The site on ribosomal protein L22 like 1 poses a mixed chemical problem: a binder must cover aromatic and aliphatic side chains, largely on loops, while accommodating the aspartates and asparagines between them. The binder here is a nanobody, and both chains are numbered sequentially, not by an antibody scheme. All structures and binding outcomes are computed, not measured.

Target: SLIARQAFKMAPKKDKKPKKSTWKFNLDLTHPVEDGIFDSGNFEQFLREKVKVNGKTGNLGNVVHIERFKNKIIVVSEKQFSKRYLKYLTKKYLKKNNLRDWLRVVASDKETYELRYFQISQDEDESESED

Starting nanobody: ELQLVESGGGLVQAGGSLTVSCAASGRTSSIAIMAWSRQAPGKERELVAGIIGDTKPNYADTVKGRFTISRDNAKNTLYLQMNSLKPEDTAMYYCAALLKATSSGPINQHYWGQGTQVTVSG

Predicted structure:
């Protein structure tokens, strides 16, 4: 597993790549999927089609792995991949599917976003610019 | 097709109470969320209260403690009981609905009514 591989990293040679070579992020879709509002399979397919690798969509190869487990999407990348980029794509999906007024993308921890309902608070997106 | 018709708006004095209603007809079994939105003159439309399924109300901070949303599934009617009304509650109140996702149509459909005017004087 990814964790087991990283557990054996010791004092690497000077010419090795940066310490972190794998990026992992989660999207927790549990509540809207259970309530019948969100199609996690359709969203998974959207991500597979829209994530760019080397500036090109549809180019995941062995670089980006997208997995759906229960009501979560797990994204693992062997190339640098920002949490903010995942948020951007998720917001794009929500807008395309008439969900932007009803669902917000909220960080629940360092590696996880969650879809939350009907957030009227103004502080979610005021400090972030995705475009 | 889903149709939403609001009623119950009117003129009320500050501190008063009013209930607005939204009757839904058509594809009502597909409704996942119902909500009230409002638009005051010169302002953007804002969500005021919503109910997910039939049990989980959510409210804007500006109306918490004063407004109560409820849904009568037998009559397919959404209600907004408004108490302790203030002049700043004056707005056109719109009913909104979001339908459940389907495997044959992944884009969620949403619907809005024509609105009912609430005017709070004093």
């Amino acid at each position: 597993s990814l964790i087991a591989r990283q557990a054996f990293k010791m004092a690497p040679k000077k010419d090795k790549k940066p310490k972190k070579s794998t990026w992992k992020f989660n999207l927790d879709l549990t509540h809207p999927v259970e309530d019948g509002i969100f199609d996690s399979g359709n969203f998974e397919q959207f991500l597979r089609e829209k994530v760019k690798v080397n500036g090109k969509t549809g180019n995941l190869g062995n670089v980006v792995h997208i997995e759906r487990f229960k009501n979560k999407i797990i994204v693992v990348s062997e190339k640098q991949f920002s949490k903010r980029y995942l948020k951007y794509l998720t917001k794009k999906y929500l807008k395309k599917n008439n969900l932007r007024d009803w669902l917000r993308v909220v960080a629940s921890d360092k590696e996880t976003y969650e879809l939350r309902y009907f957030q009227i608070s103004q502080d979610e997106d005021e400090s972030e610019s995705e475009d | 097709e889903l149709q939403l018709v609001e009623s119950g708006g009117g003129l009320v004095q500050a501190g008063g109470s009013l209930t607005v209603s939204c009757a839904a007809s058509g594809r009502t079994s597909s409704i996942a969320i119902m909500a009230w939105s409002r638009q005051a003159p010169g302002k953007e439309r804002e969500l005021v209260a919503g109910i997910i399924g039939d049990t989980k109300p959510n409210y804007a901070d500006t109306v918490k403690g004063r407004f109560t949303i409820s849904r009568d599934n037998a009559k397919n009617t959404l209600y907004l009981q408004m108490n302790s009304l203030k002049p700043e509650d004056t707005a056109m109140y719109y009913c909104a609905a979001l339908l459940k996702a389907t495997s044959s149509g992944p884009i969620n459909q949403h619907y809005w009514g024509q609105g009912t005017q609430v005017t709070v004087s004093g």

At the start, binder Ile33, Ala35, Ala96 and Leu98 surround target Trp102. CDR2 reaches target Tyr117 and Phe118, while CDR3 meets target Gly36, Ile37 and the stretch from Asn97 to Leu99.

## Asn58 to Phe, Leu98 to Phe

The predicted consequence for complex formation is a loss. In CDR2, Phe58 lies against target Tyr117, Phe118 and Gln119 but cannot make asparagine's hydrogen bond to the Phe118 backbone. In CDR3, Phe98 keeps target Leu99 and Trp102 but loses Ile37. Either swap could be responsible.

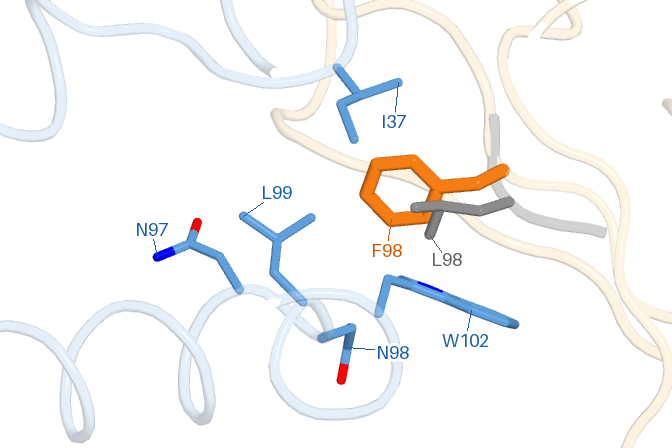
Leu98 to Phe near target Ile37, Leu99 and Trp102, with the old side chain gray, the new one orange and target residues blue. Here and below, any dashes link polar atoms that lie close in one sampled model; a bond that most other predictions lack is treated as absent in the text.

## Ile107 to Val, Asn108 to Asp

This variant is modelled as a compromised binder. In CDR3, Ile107 rests on target Asn97, and Asn108 hydrogen-bonds to target Ile37, Asn97 and Asn98. Neither replacement holds a lasting contact, perhaps because valine is shorter and aspartate cannot donate a side-chain hydrogen bond.

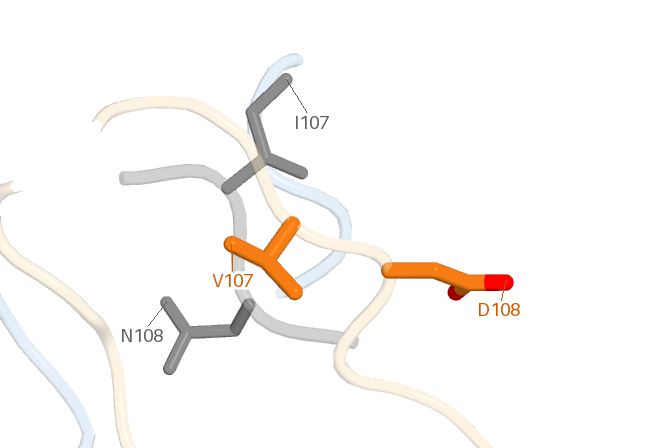
Ile107 to Val and Asn108 to Asp, with the old binder overlaid on the new pose.

## Ile33 to Phe

The expected effect on affinity is detrimental. This CDR1 isoleucine spans target Ile37, Trp102 and Tyr117, whereas phenylalanine keeps only the aromatic partners. Binder Asn58 also loses its hydrogen bond. A flat ring seems to fit this junction less well than a branched chain.

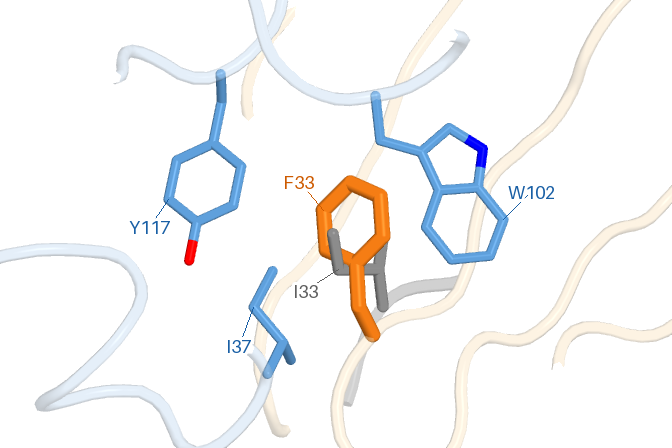
Ile33 to Phe among target Ile37, Trp102 and Tyr117.

## Tyr59 to Ala, Ala96 to Met

These swaps bring a loss in predicted binding. Position 59 in CDR2 only grazes the target either way, and Met96 in CDR3 retains alanine's contact with target Trp102. However, binder Ile33 loses target Tyr117, and binder Leu47 and Asn58 stop packing against target Phe118, suggesting disruption beyond the swapped positions.

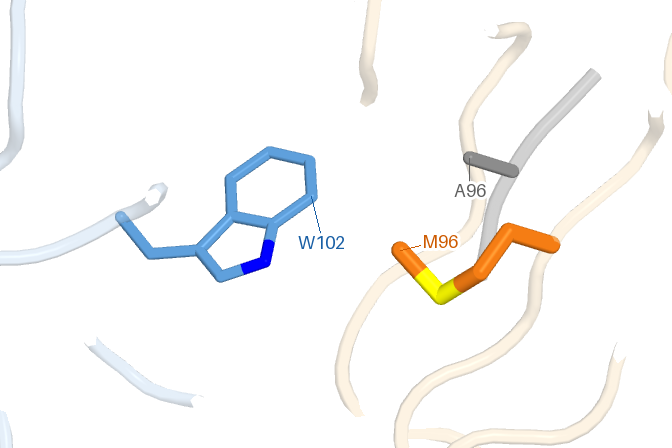
Ala96 to Met beside target Trp102.

## Ala32 to Arg, Asn58 to Ser

The variant is predicted to be a weaker binder. Arg32 in CDR1 touches target Ile37, as alanine does, and finds no salt bridge. The shorter Ser58 gives up the hydrogen bond and close packing with target Phe118, a plausible cost, though not an isolated one.

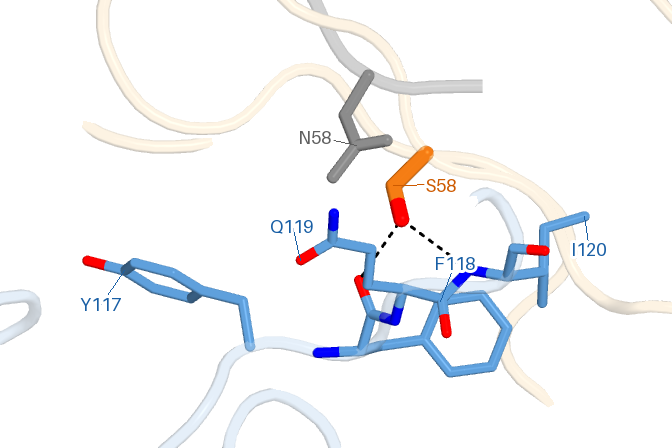
Asn58 to Ser near target Tyr117, Phe118, Gln119 and Ile120.

## Asn58 to Phe, Asn108 to Ser

The computed effect on affinity is strongly detrimental. Both swaps remove amides that hydrogen-bond to the target backbone, at Phe118 and Ile37 respectively. The variant cannot be placed reliably, so no new contacts explain the drop.

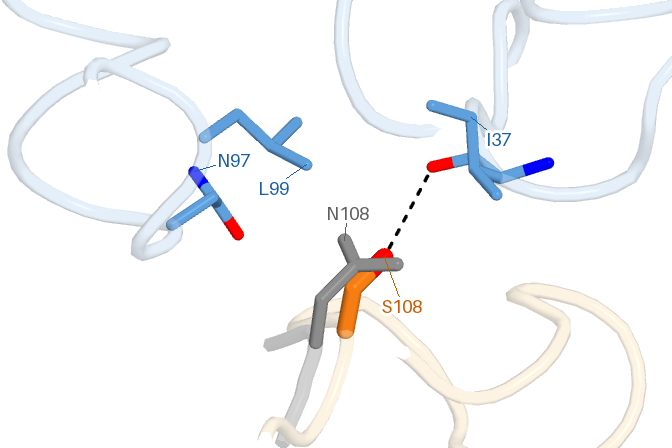
Asn108 to Ser with target Ile37, Asn97 and Leu99.

## Ile107 to Trp, Asn108 to Phe

The modelled consequence for complex formation is a large loss. Bulky rings replace the CDR3 residues lying along target Asn97, and no dependable pose emerges. Crowding or lost hydrogen bonding may contribute.

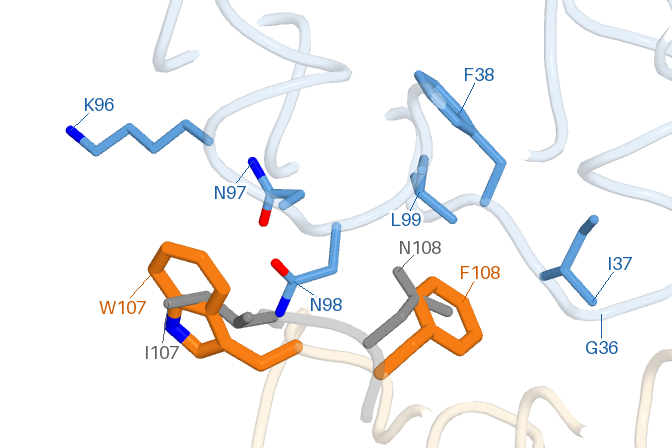
Ile107 to Trp and Asn108 to Phe near target Ile37, Asn97, Asn98 and Leu99.

## Ala35 to Trp, Gly50 to Trp

This variant is modelled as a severely compromised binder. Ala35 in CDR1 sits against target Trp102, and Gly50 in CDR2 brushes target Phe118. The new pose is uncertain, but there is probably too little room for both indole rings.

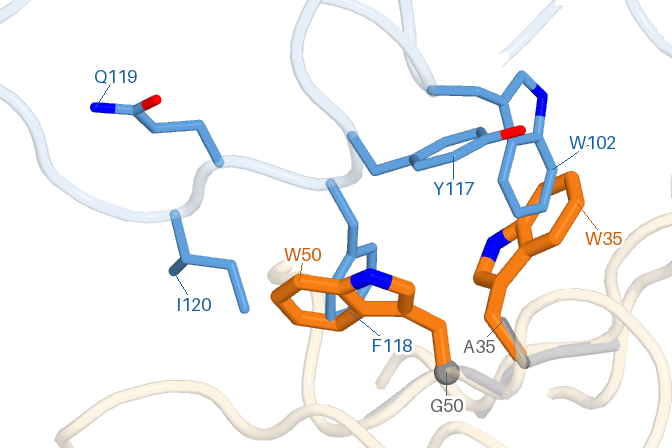
Ala35 to Trp and Gly50 to Trp, overlaid on the earlier pose near target Trp102, Tyr117 and Phe118.

## Ile33 to Asp

The expected effect on affinity is very harmful. Aspartate puts a charge where isoleucine meets target Ile37, Trp102 and Tyr117, and no trustworthy pose results. Together with the phenylalanine variant, this suggests that the position needs both nonpolar character and a particular shape.

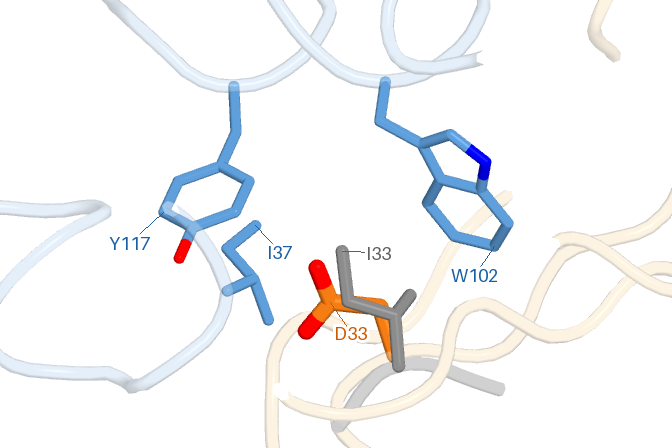
Ile33 to Asp with target Ile37, Trp102 and Tyr117.

## Leu98 to Trp, Ile107 to His

The result is a loss in predicted binding. Trp98 keeps target Trp102 and trades target Ile37 and Leu99 for a hydrogen bond to the target's Asn98 backbone. His107 adds one to target Asn42. Yet the pose shifts, shedding contacts with target Tyr117 and Phe118. New hydrogen bonds apparently need not repay lost packing.

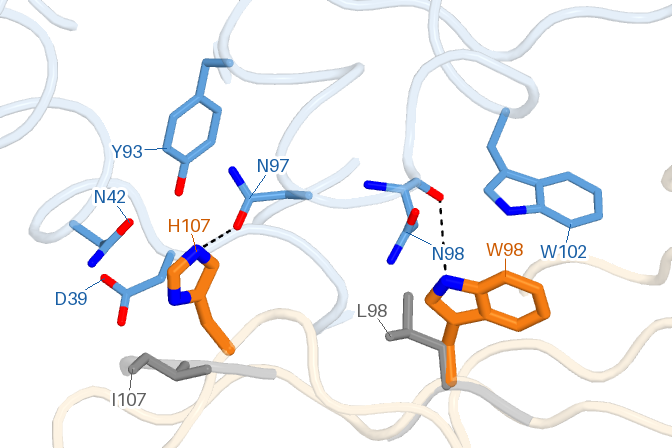
Leu98 to Trp and Ile107 to His near target Asn42, Asn98 and Trp102, with the old binder overlaid on the new pose.

## Asn108 to Gln, Gln109 to Asn

The variant is predicted to bind less well, so the starting nanobody remains the best design so far. The longer Gln108 loses asparagine's contacts, and binder Ile107 leaves target Asn97. Previously unengaged, position 109 now hydrogen-bonds to target Asn97 and Asn98, seemingly without making up the difference.

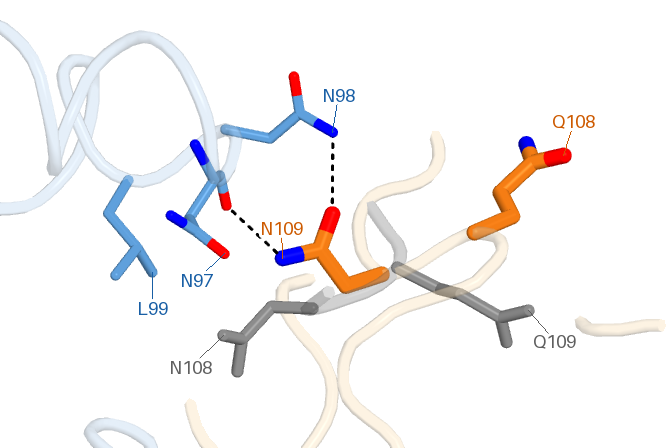
Asn108 to Gln and Gln109 to Asn near target Asn97, Asn98 and Leu99, with the old binder overlaid on the new pose.

## Asn58 to Leu, Asn108 to Gly

The computed effect on affinity is beneficial, and both swaps carry forward. Leu58 packs against target Tyr117 in place of Phe118, while Gly108 only skims target Asn97 through Leu99. The asparagines' hydrogen bonds disappear, so contacts do not readily explain the gain. Nonpolar burial by leucine or backbone freedom from glycine might help.

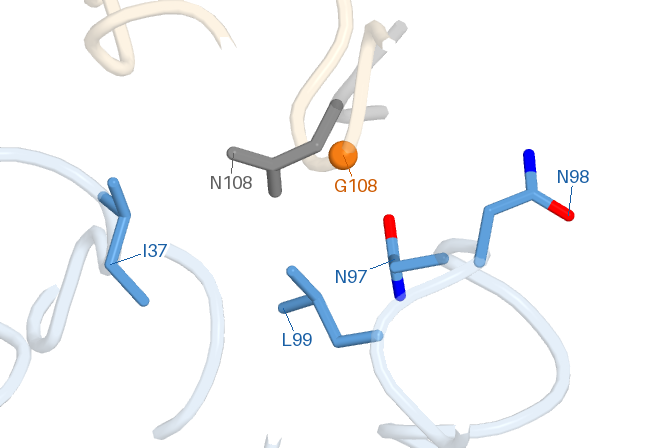
Asn108 to Gly near target Ile37, Asn97, Asn98 and Leu99.

## Ala101 to Ile, Gln109 to Glu

The predicted consequence for complex formation is a gain, making this the best design so far. In CDR3, Ile101 preserves the backbone hydrogen bond to target Gly36 and extends its packing from target Ile37 to Phe38 and Asp39. Glu109, like glutamine, has no stable partner. The wider packing is a plausible cause, but neither swap is tested alone.

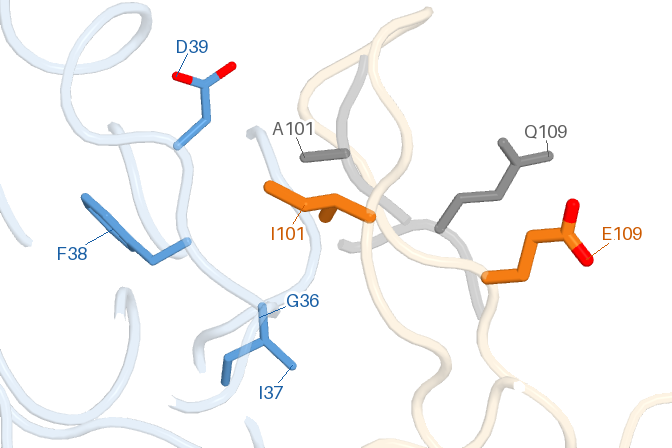
Ala101 to Ile and Gln109 to Glu with target Gly36 through Asp39.

## Ala97 to Tyr, His110 to Val

This CDR3 variant is modelled as a much poorer binder. In the best design so far, His110 touches target Asn98 and Trp102, hydrogen-bonding to the latter. Val110 keeps only Asn98. Tyr97 loses alanine's glancing contact with target Trp102, and the pose shifts, which either swap might cause.

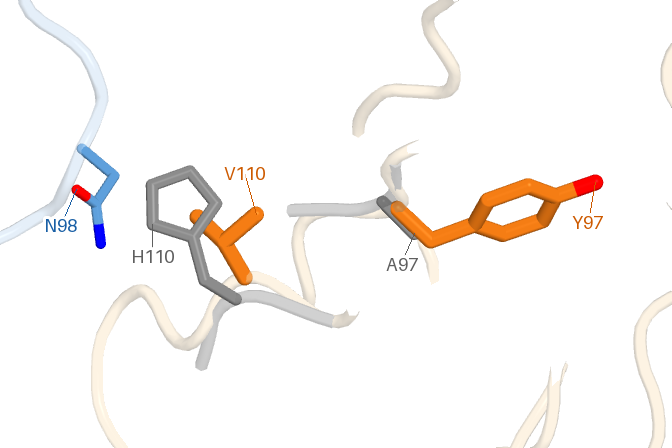
Ala97 to Tyr and His110 to Val near target Asn98, with the old binder overlaid on the new pose.

## His110 to Ala

The expected effect on affinity is beneficial, and the swap is kept. Alanine still touches target Trp102, though histidine's hydrogen bond and its contact with target Asn98 are gone. Binder framework residue Arg45 gains a salt bridge with target Asp101, and binder Leu98 regains target Leu99. Trimming a side chain may let its neighbours settle closer.

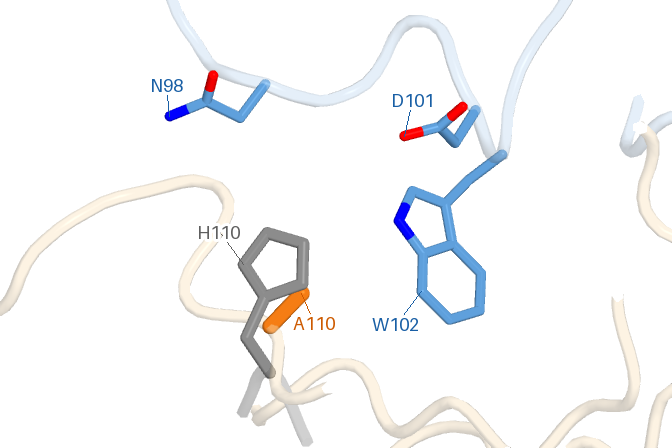
His110 to Ala near target Asn98, Asp101 and Trp102.

## Ala35 to Ser

This swap brings a large loss in predicted binding. Serine still meets target Trp102, but the pose shifts: the salt bridge breaks, binder Ile33 leaves target Tyr117, and binder Leu47 leaves target Phe118. Even one added hydroxyl appears costly in this snug, nonpolar spot.

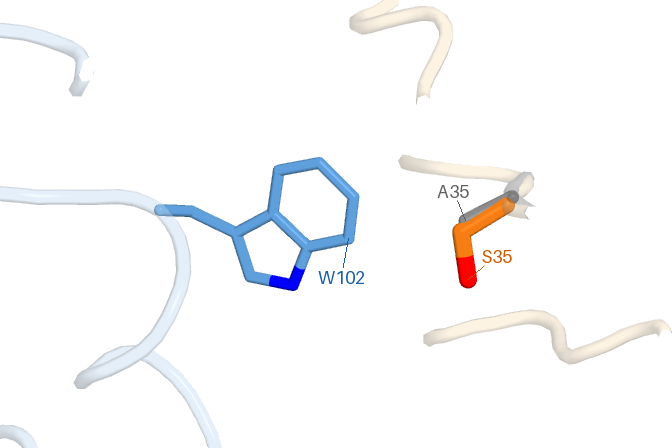
Ala35 to Ser beside target Trp102, with the old binder overlaid on the new pose.

## Gly50 to Thr, Ile101 to Leu

The variant is modelled as roughly equivalent to the best design so far and is not carried forward. Thr50 makes fuller contact with target Phe118, and Leu101 reproduces isoleucine's contacts. Binder Pro106 gains packing while binder Leu47 and Ile107 lose some, so the changes may cancel.

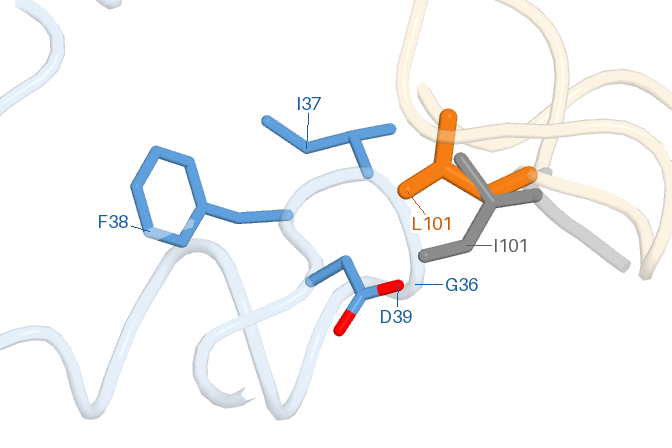
Ile101 to Leu with target Gly36 through Asp39.

## What this target wants

The best design overall carries Asn58 to Leu, Ala101 to Ile, Asn108 to Gly, Gln109 to Glu and His110 to Ala. It is predicted to bind far better than the start, with a confidently modelled interface.

Final nanobody: ELQLVESGGGLVQAGGSLTVSCAASGRTSSIAIMAWSRQAPGKERELVAGIIGDTKPLYADTVKGRFTISRDNAKNTLYLQMNSLKPEDTAMYYCAALLKITSSGPIGEAYWGQGTQVTVSG

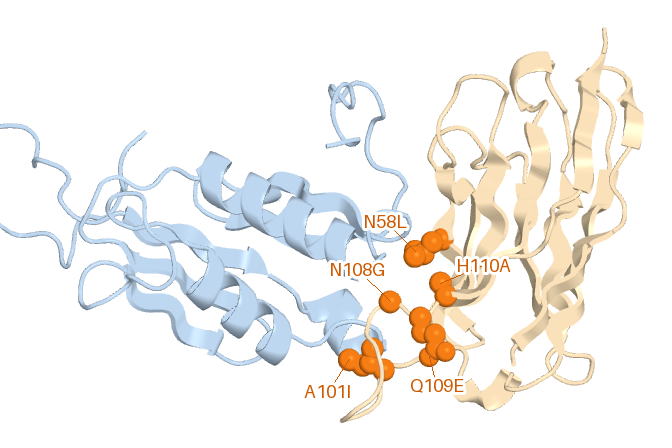
The final complex, with the target pale blue, the binder pale orange and side chains changed from the start as orange spheres.

The predictions favor a compact, nonpolar cradle for target Trp102: aliphatic chains at binder positions 33, 47 and 98, and alanines at 35, 96 and 110. Around it, binder Ile52 and Leu58 cover target Tyr117, binder Leu47 and Leu58 cover target Phe118, and binder Arg45 pairs with target Asp101. In CDR3, they favor a branched hydrophobic residue at 101 against target Ile37 through Asp39, isoleucine at 107 by target Asn97, and glycine at 108, at least alongside Leu58.

The clearest things to avoid are aspartate or phenylalanine at binder position 33 and a hydroxyl at 35. Every variant that introduces an aromatic ring is also predicted to bind worse, although most carry a second swap. Overall, the predictions favor preserving close nonpolar packing over adding bulk or hydrogen bonds.